Engineer: The starting design is an antibody Fv against a GFA family protein from Hyphomicrobiales.

The target is: MADERVKSGQCLCGAVKLSASGPFREVIACHCKQCRRWTGYYWGATSVYCDNLSIDEGEEQIAWYQSSDVARRAFCRCCGSSLFYHRSDQAEDAEHTISISPGLFDDPSGFRHGSQIHCEDAGDYYDLPDYGAPRGFAPE

The Fv is: VH: QVQLQQSGAELVRPGTSVKISCKASGYSFTFGMMGWVKQRPGHGLEWIGDILALSGKINYNEKFKGKATLTADTSSSTAYMQLSSLTSEDSAVYFCATKVNGQFYWGQGTTLTVSS VL: DIQMTQSSSSFSVSLGDRTTITCKASEDIKDRLAWFQQKPGNAPRLLISGATTLGTGVPSRFSGSGSGKDYTLSITSLQTEDVATYYCQQYYSAPITFGGGTKLEIK

Predicted complex (target, then binder):
């Protein structure tokens, strides 16, 4: 069977509580301008199928910002924690995915960096991590 | 526990429109896809389309474009399907269905009868 | 569009026997295959998802197998409550498509 392990987590203030089950995509570090403005650094994100994500508490505290024609970013309106990134241009797939900050989970184990994207936009105030993964460029 | 409760049976005249509701509970509606399926007597299951409540993004079966209109209201956790320009071919049982953690859940069905 | 073909529209089988129902996709669906059971007057009920994963509360006499384009639902030790119509469904790509159904009857 695929990895069925359920992970629970929350935003910084605890107003939003969530659960997600795998499979979890490898963590991608995104260095794009939007991610830098959003988090101050690159944003590391895992991903699950949308139907494997549950908001257990505080869904009304989730705010969404349309960050491009096809992308939305979610954060907690109470504490500002970065939560989700979702692209609406997944129309051809019968199953949609959503990106999640892995730092939200109580148990951070089992996450590994797999790749980095938009490295051309990285700030000079941090070094690019070297996890042995290819560096690449991808649309947001 | 996941439950999908559909609105009741409809008896309508040709040329009118009808709106069928599907109220969801027991899962995070906003992150779910709600699908709609048609079943005529003696026929199989025919997918009409689905809507992701999070974005409002809809996939329609080409056969039902112009016939069906899907919407979702996250504040009430309710999905809707409107069928327009009704004919006798639209007489069927209509189901809503969703997937949660790899499991498929179905509403009880709504019988639509289009009769002159 | 991905066509789903169930080779038989109906079977007659004896209680206690093993039976199989097959489903063929027109292209590789990457194990995004579900089997549903439907009795008259009821909504479909999930039996198998992901080609092989038994649905919650489904008896272990049901099992799924296959990959790529070719998928099989097996029922061992057939019971009277297993009389129903069985549908396969692919959920790999839109439009979602169903097989034509296989009605299972008792001899």
């Amino acid at each position: 069977m695929a990895d069925e392990r359920v992970k629970s987590g929350q935003c910084l203030c605890g107003a939003v509580k969530l659960s997600a089950s795998g499979p979890f995509r490898e963590v991608i570090a995104c260095h794009c301008k939007q991610c830098r403005r959003w988090t101050g650094y690159y944003w590391g994100a895992t991903s699950v199928y949308c139907d494997n994500l549950s908001i257990d508490e505080g869904e009304e505290q989730i705010a969404w910002y349309q960050s491009s024609d096809v992308a939305r970013r979610a954060f907690c309106r109470c504490c500002g924690s970065s939560l989700f990134y979702h692209r609406s241009d997944q129309a051809e797939d019968a199953e949609h995915t959503i990106s999640i900050s892995p730092g939200l989970f109580d148990d951070p184990s089992g996450f590994r960096h797999g790749s980095q994207i938009h490295c051309e936009d990285a700030g000079d105030y941090y070094d690019l991590p070297d996890y042995g993964a290819p560096r690449g460029f991808a649309p947001e | 526990q996941v439950q999908l409760q559909q609105s009741g049976a409809e008896l309508v005249r040709p040329g009118t429109s009808v709106k069928i509701s599907c109220k969801a509970s027991g899962y995070s509606f906003t992150f779910g896809m709600m699908g709609w399926v048609k079943q005529r007597p003696g026929h199989g299951l025919e997918w009409i389309g689905d809507i992701l409540a999070l974005s409002g993004k809809i996939n329609y079966n080409e056969k039902f474009k112009g016939k069906a209109t899907l919407t979702a209201d996250t504040s009430s956790s309710t999905a809707y399907m409107q069928l327009s320009s009704l004919t006798s071919e639209d007489s069927a049982v209509y189901f809503c269905a969703t997937k949660v953690n790899g499991q498929f859940y179905w509403g009880q069905g709504t019988t639509l009868t289009v009769s002159s | 569009d991905i066509q789903m073909t169930q080779s038989s529209s109906s079977f007659s089988v004896s209680l206690g026997d093993r039976t199989t129902i097959t489903c063929k996709a027109s292209e590789d669906i990457k194990d995004r295959l579900a089997w549903f059971q439907q009795k008259p007057g009821n909504a479909p009920r999930l039996l198998i998802s992901g080609a092989t994963t038994l649905g919650t509360g489904v008896p272990s006499r049901f099992s799924g197998s296959g990959s790529g384009k070719d998928y099989t639902l097996s029922i061992t030790s057939l019971q009277t409550e297993d009389v129903a119509t069985y549908y396969c469904q692919q959920y790999y790509s839109a439009p979602i498509t169903f097989g034509g159904g296989t009605k299972l009857e008792i001899k």

How does it sit?

Analyst: All structures and outcomes here are computed predictions, untested by experiment. HC and LC mark the binder's heavy and light chains, unmarked residues are the target's, and numbering is sequential along each chain.

HC Phe31, in CDR-H1, rests on a hydrophobic patch of Leu53, Ile55, Trp64, Phe84 and Ile98. In CDR-H2, HC Leu52 meets His96, and HC Leu54 meets Trp64 and His86. HC Lys99, in CDR-H3, forms salt bridges with Asp51 and Glu95, and LC Arg32 also pairs with Glu95.

Engineer: What does HC G102N, in CDR-H3, do?

Analyst: It comes out ahead in the prediction and becomes the parent, the design that further substitutions build on. The glycine's backbone hydrogen bond to Asp51 goes, and the asparagine only grazes Asn52. Hydrogen bonds from HC Asn101 to Asp51 and LC Arg32 to Tyr49 also disappear, so the contacts don't explain the gain.

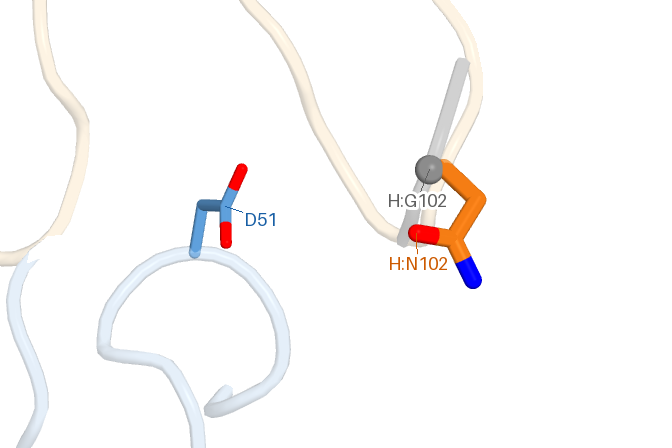
HC G102N beside target Asp51, with the old residue gray, the new one orange and the target blue. The close-ups each come from a single predicted structure, whose polar contacts are dashed; the text follows the consensus of the predictions, so the two can differ.

Engineer: And HC S28A with LC R32G?

Analyst: That variant falls far behind, with no reliable binding pose. Alanine lacks the hydroxyl that bonds to the Ile55 backbone, and glycine cannot replace the CDR-L1 arginine's packing against Tyr49 or its salt bridge to Glu95. Either loss could be responsible.

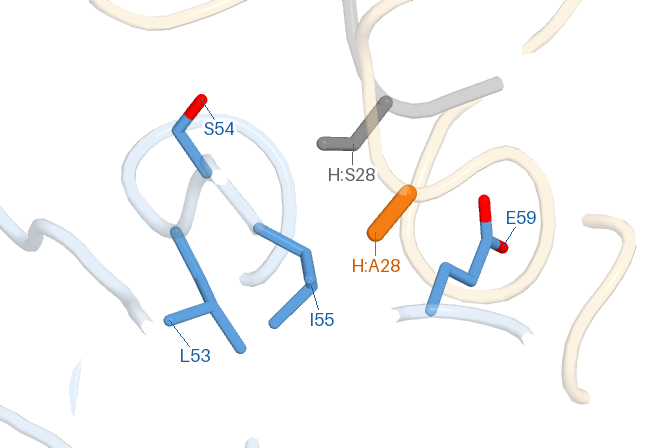
HC S28A near target Leu53, Ser54, Ile55 and Glu59.

Engineer: What about HC F31I with LC A94K?

Analyst: The pair is predicted to be strongly deleterious, leaving the Fv's placement uncertain. Isoleucine may cover the hydrophobic patch less well than a flat ring. Alternatively, lysine may disturb CDR-L3, where LC Ala94 makes a backbone hydrogen bond with Glu92.

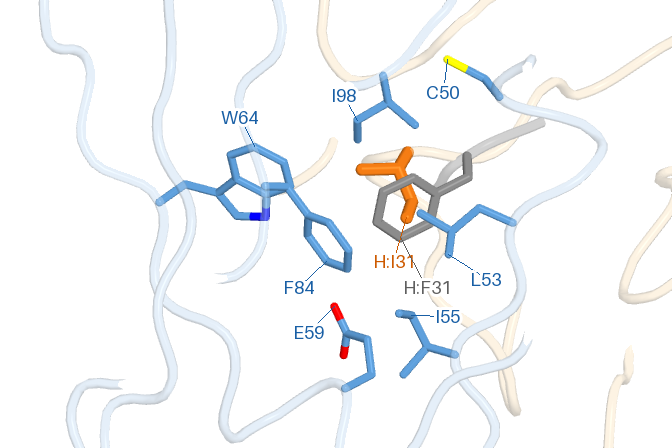
HC F31I among target Leu53, Ile55, Trp64, Phe84 and Ile98.

Engineer: How does HC F31W fare with LC S93P?

Analyst: Far behind the parent, and without a dependable pose. Tryptophan may be too bulky for the phenylalanine's site. LC Ser93 only brushes Glu92 and Ala94, but proline could distort its loop.

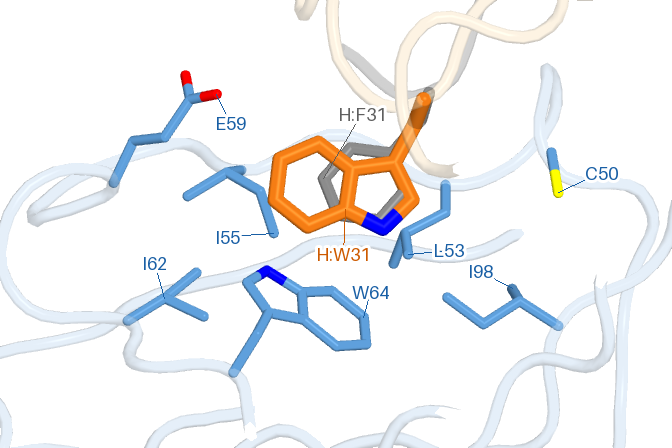
HC F31W among target Leu53, Ile55, Ile62, Trp64 and Ile98.

Engineer: And LC Y91N with LC S93D, both in CDR-L3?

Analyst: They are predicted to be strongly deleterious, and no clear pose emerges. Asparagine removes the ring lying against Glu95, while aspartate brings negative charge toward Glu92. Lost packing and repulsion are both plausible.

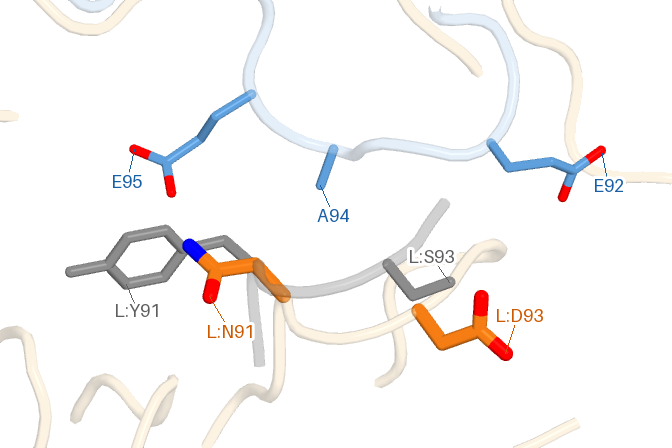
LC Y91N and LC S93D laid onto the parent's pose, near target Glu92, Ala94 and Glu95.

Engineer: What about HC S28T with LC S93F?

Analyst: This variant comes out ahead, and both substitutions carry forward. Threonine keeps the hydrogen bond to the Ile55 backbone and adds packing against that residue, plausibly through its extra methyl. Phenylalanine lies against Glu92, which serine hardly reaches. HC Phe31 also gains contact with Cys50, and HC Lys57 with Ser88. The credit can't be divided.

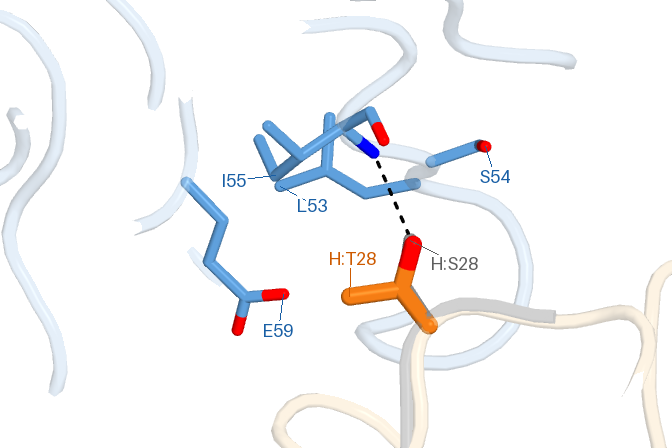
HC S28T near target Leu53, Ser54, Ile55 and Glu59.

Engineer: How about HC F31Y with LC Y92I?

Analyst: It lands far behind in the prediction, with no trustworthy pose. Tyrosine's hydroxyl may sit badly in the hydrophobic patch. LC Tyr92 bonds to Ala94 through the backbone, which a branched isoleucine might shift.

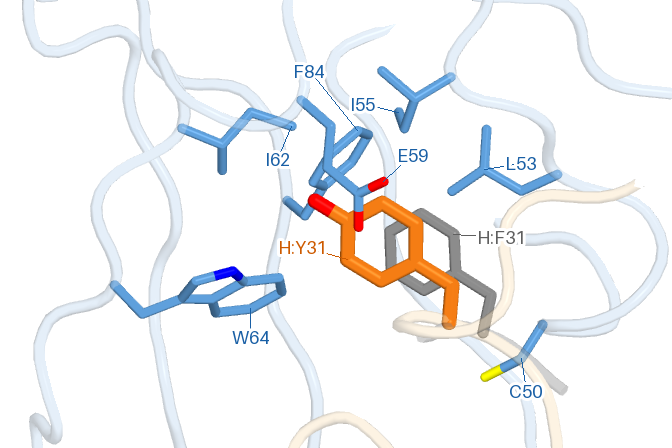
HC F31Y laid onto the parent's pose, among target Leu53, Ile55, Trp64 and Phe84.

Engineer: And LC Y91P with LC A94N?

Analyst: Together they are predicted to be strongly deleterious. Proline gives up the tyrosine's packing against Glu95 and just skims Ala94, while asparagine still bonds to the Glu92 backbone. LC Tyr92 picks up Asp93 and Glu95, but HC Lys99 loses its packing against Glu95, and HC Lys57 against Ser88. The disruption around Glu95 may outweigh the additions.

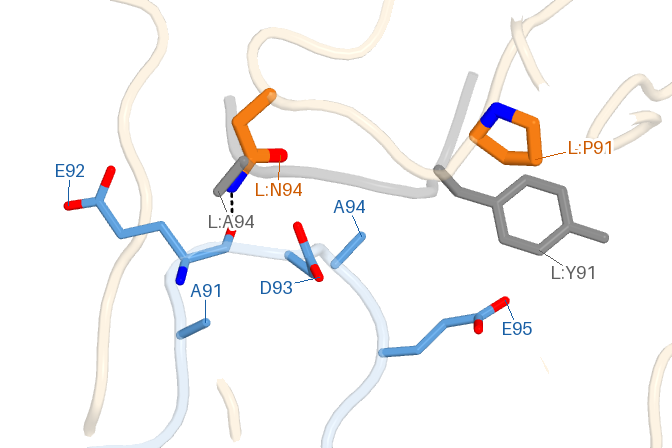
LC Y91P and LC A94N along the target loop from Ala91 to Glu95.

Engineer: What does the reversion HC N102G do?

Analyst: It is predicted to be neutral, so the parent keeps asparagine. Glycine regains its backbone bond to Asp51, and HC Asn101 swaps a hydrogen bond from Asn52 to Asp51. Asparagine's earlier advantage doesn't show in this background.

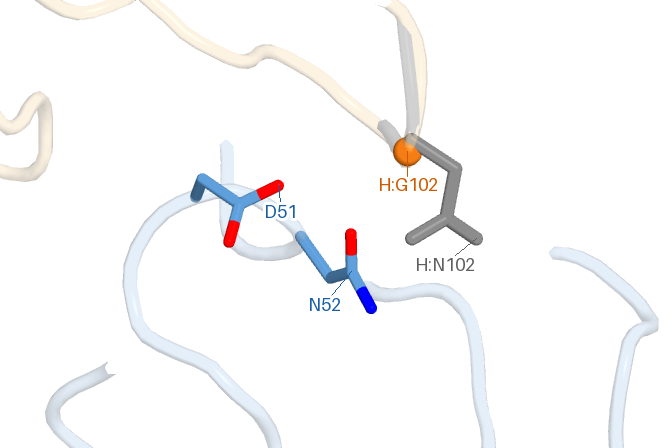
HC N102G beside target Asp51 and Asn52.

Engineer: What about HC M33K in CDR-H1 with HC S55D in CDR-H2?

Analyst: The pair is predicted to be beneficial and joins the parent. Where methionine only brushes Ala94, lysine hydrogen-bonds to the backbones of Ala91 and Asp93 and lies against His96. Its amine plausibly suits that loop's carbonyls. Aspartate settles against His86 and Ser88, which serine scarcely meets, although HC Phe31 loses touch with Ile98. Either substitution, or both, could supply the gain.

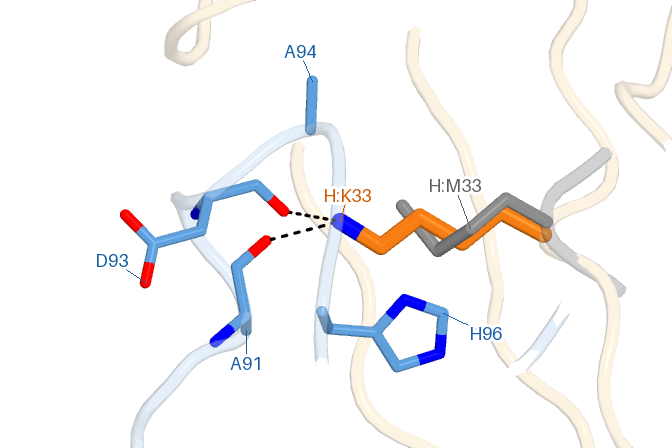
HC M33K with target Ala91, Asp93, Ala94 and His96.

Engineer: And HC F31D alone?

Analyst: It comes out far behind, without a credible pose. The ring against Leu53, Ile55 and Trp64 gives way to a short, charged side chain that is probably costly to bury. Here the loss can be assigned to this position.

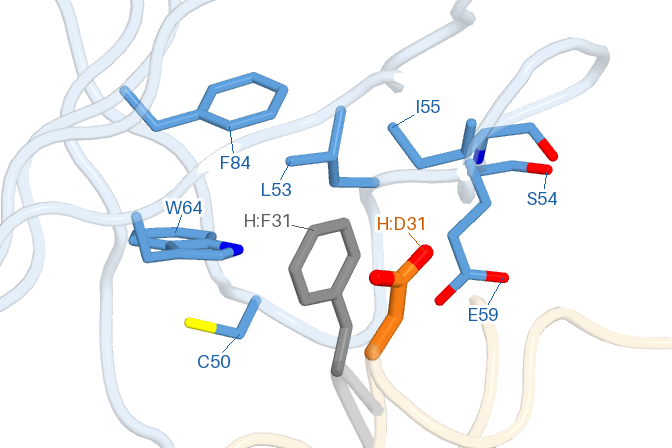
HC F31D laid onto the parent's pose, among target Leu53, Ile55, Trp64 and Phe84.

Engineer: How does HC D55S fare with LC R32L?

Analyst: The prediction puts it far behind. Serine keeps contact with Ser88 but not His86. Leucine finds no lasting contact, forfeiting arginine's hydrogen bond to Tyr49 and salt bridge to Glu95. HC Lys33 also lets go of Ala91, Asp93 and His96, suggesting that the contacts along this loop depend on one another.

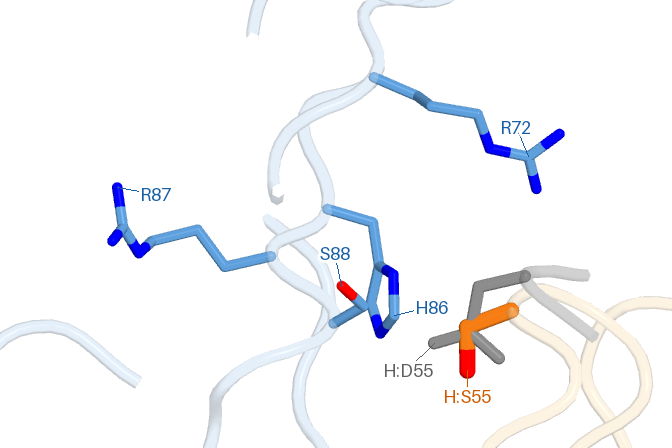
HC D55S near target Arg72, His86, Arg87 and Ser88.

Engineer: What about HC G32A with LC P95V?

Analyst: This variant comes out ahead and becomes the parent. Alanine, like glycine, only grazes Asp51, and neither proline nor valine holds a target contact. Nearby, HC Phe31 gains a backbone bond with Asp51, and HC Lys33 shifts a hydrogen bond from Ala91 to Ala94, while other contacts with Ala91 fade. The benefit may be indirect, through loop shape.

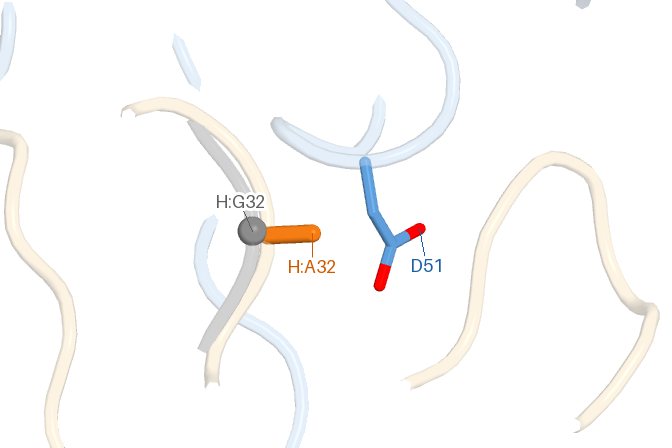
HC G32A beside target Asp51.

Engineer: And HC T28I with HC F31Y?

Analyst: That combination is predicted to be strongly deleterious, with the pose unresolved. Isoleucine has no hydroxyl for the Ile55 backbone, and tyrosine again brings a polar group toward the patch around Leu53 and Ile55. Either may be at fault.

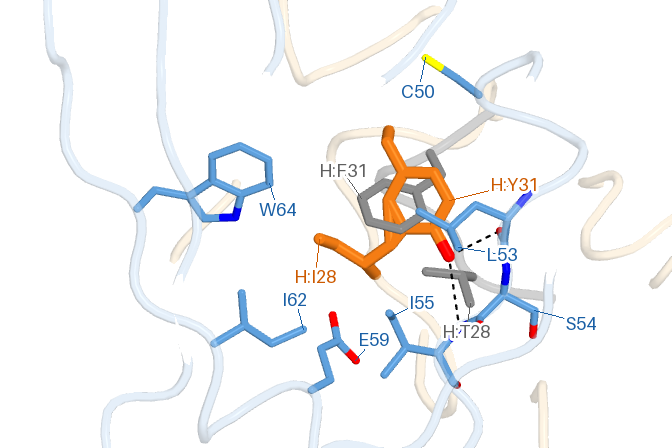
HC T28I and HC F31Y near target Leu53, Ile55, Glu59 and Trp64.

Engineer: Which design is best overall?

Analyst: The one carrying HC S28T, G32A, M33K, S55D and G102N with LC S93F and P95V. It comes out far ahead of the start, with a confidently predicted interface.

Its sequence is: VH: QVQLQQSGAELVRPGTSVKISCKASGYTFTFAKMGWVKQRPGHGLEWIGDILALDGKINYNEKFKGKATLTADTSSSTAYMQLSSLTSEDSAVYFCATKVNNQFYWGQGTTLTVSS VL: DIQMTQSSSSFSVSLGDRTTITCKASEDIKDRLAWFQQKPGNAPRLLISGATTLGTGVPSRFSGSGSGKDYTLSITSLQTEDVATYYCQQYYFAVITFGGGTKLEIK

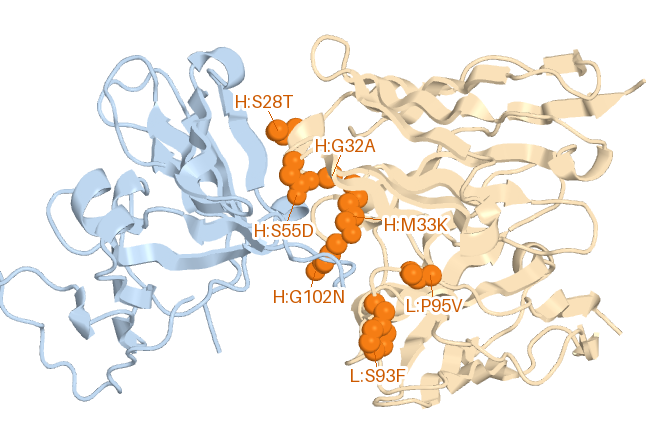
The final complex, with the target pale blue, the binder pale orange and side chains that differ from the start as orange spheres.

Engineer: So what does this target want from a binder?

Analyst: The predictions favor HC Phe31 on the hydrophobic patch, with a small hydroxyl side chain, HC Thr28, at the Ile55 backbone. Along the acidic loop they favor positive charge and aromatic packing: HC Lys33 at the backbone, and LC Arg32 and LC Tyr91 at Glu95. HC Asp55 lies against His86 and Ser88. HC Leu52, HC Leu54 and HC Lys99 also carry the modelled interface, though no variant tests them.

They disfavor replacing HC Phe31, removing LC Arg32 or LC Tyr91, and putting proline or aspartate at LC position 93. Of those, only HC F31D is tested alone, so the other warnings rest on paired substitutions.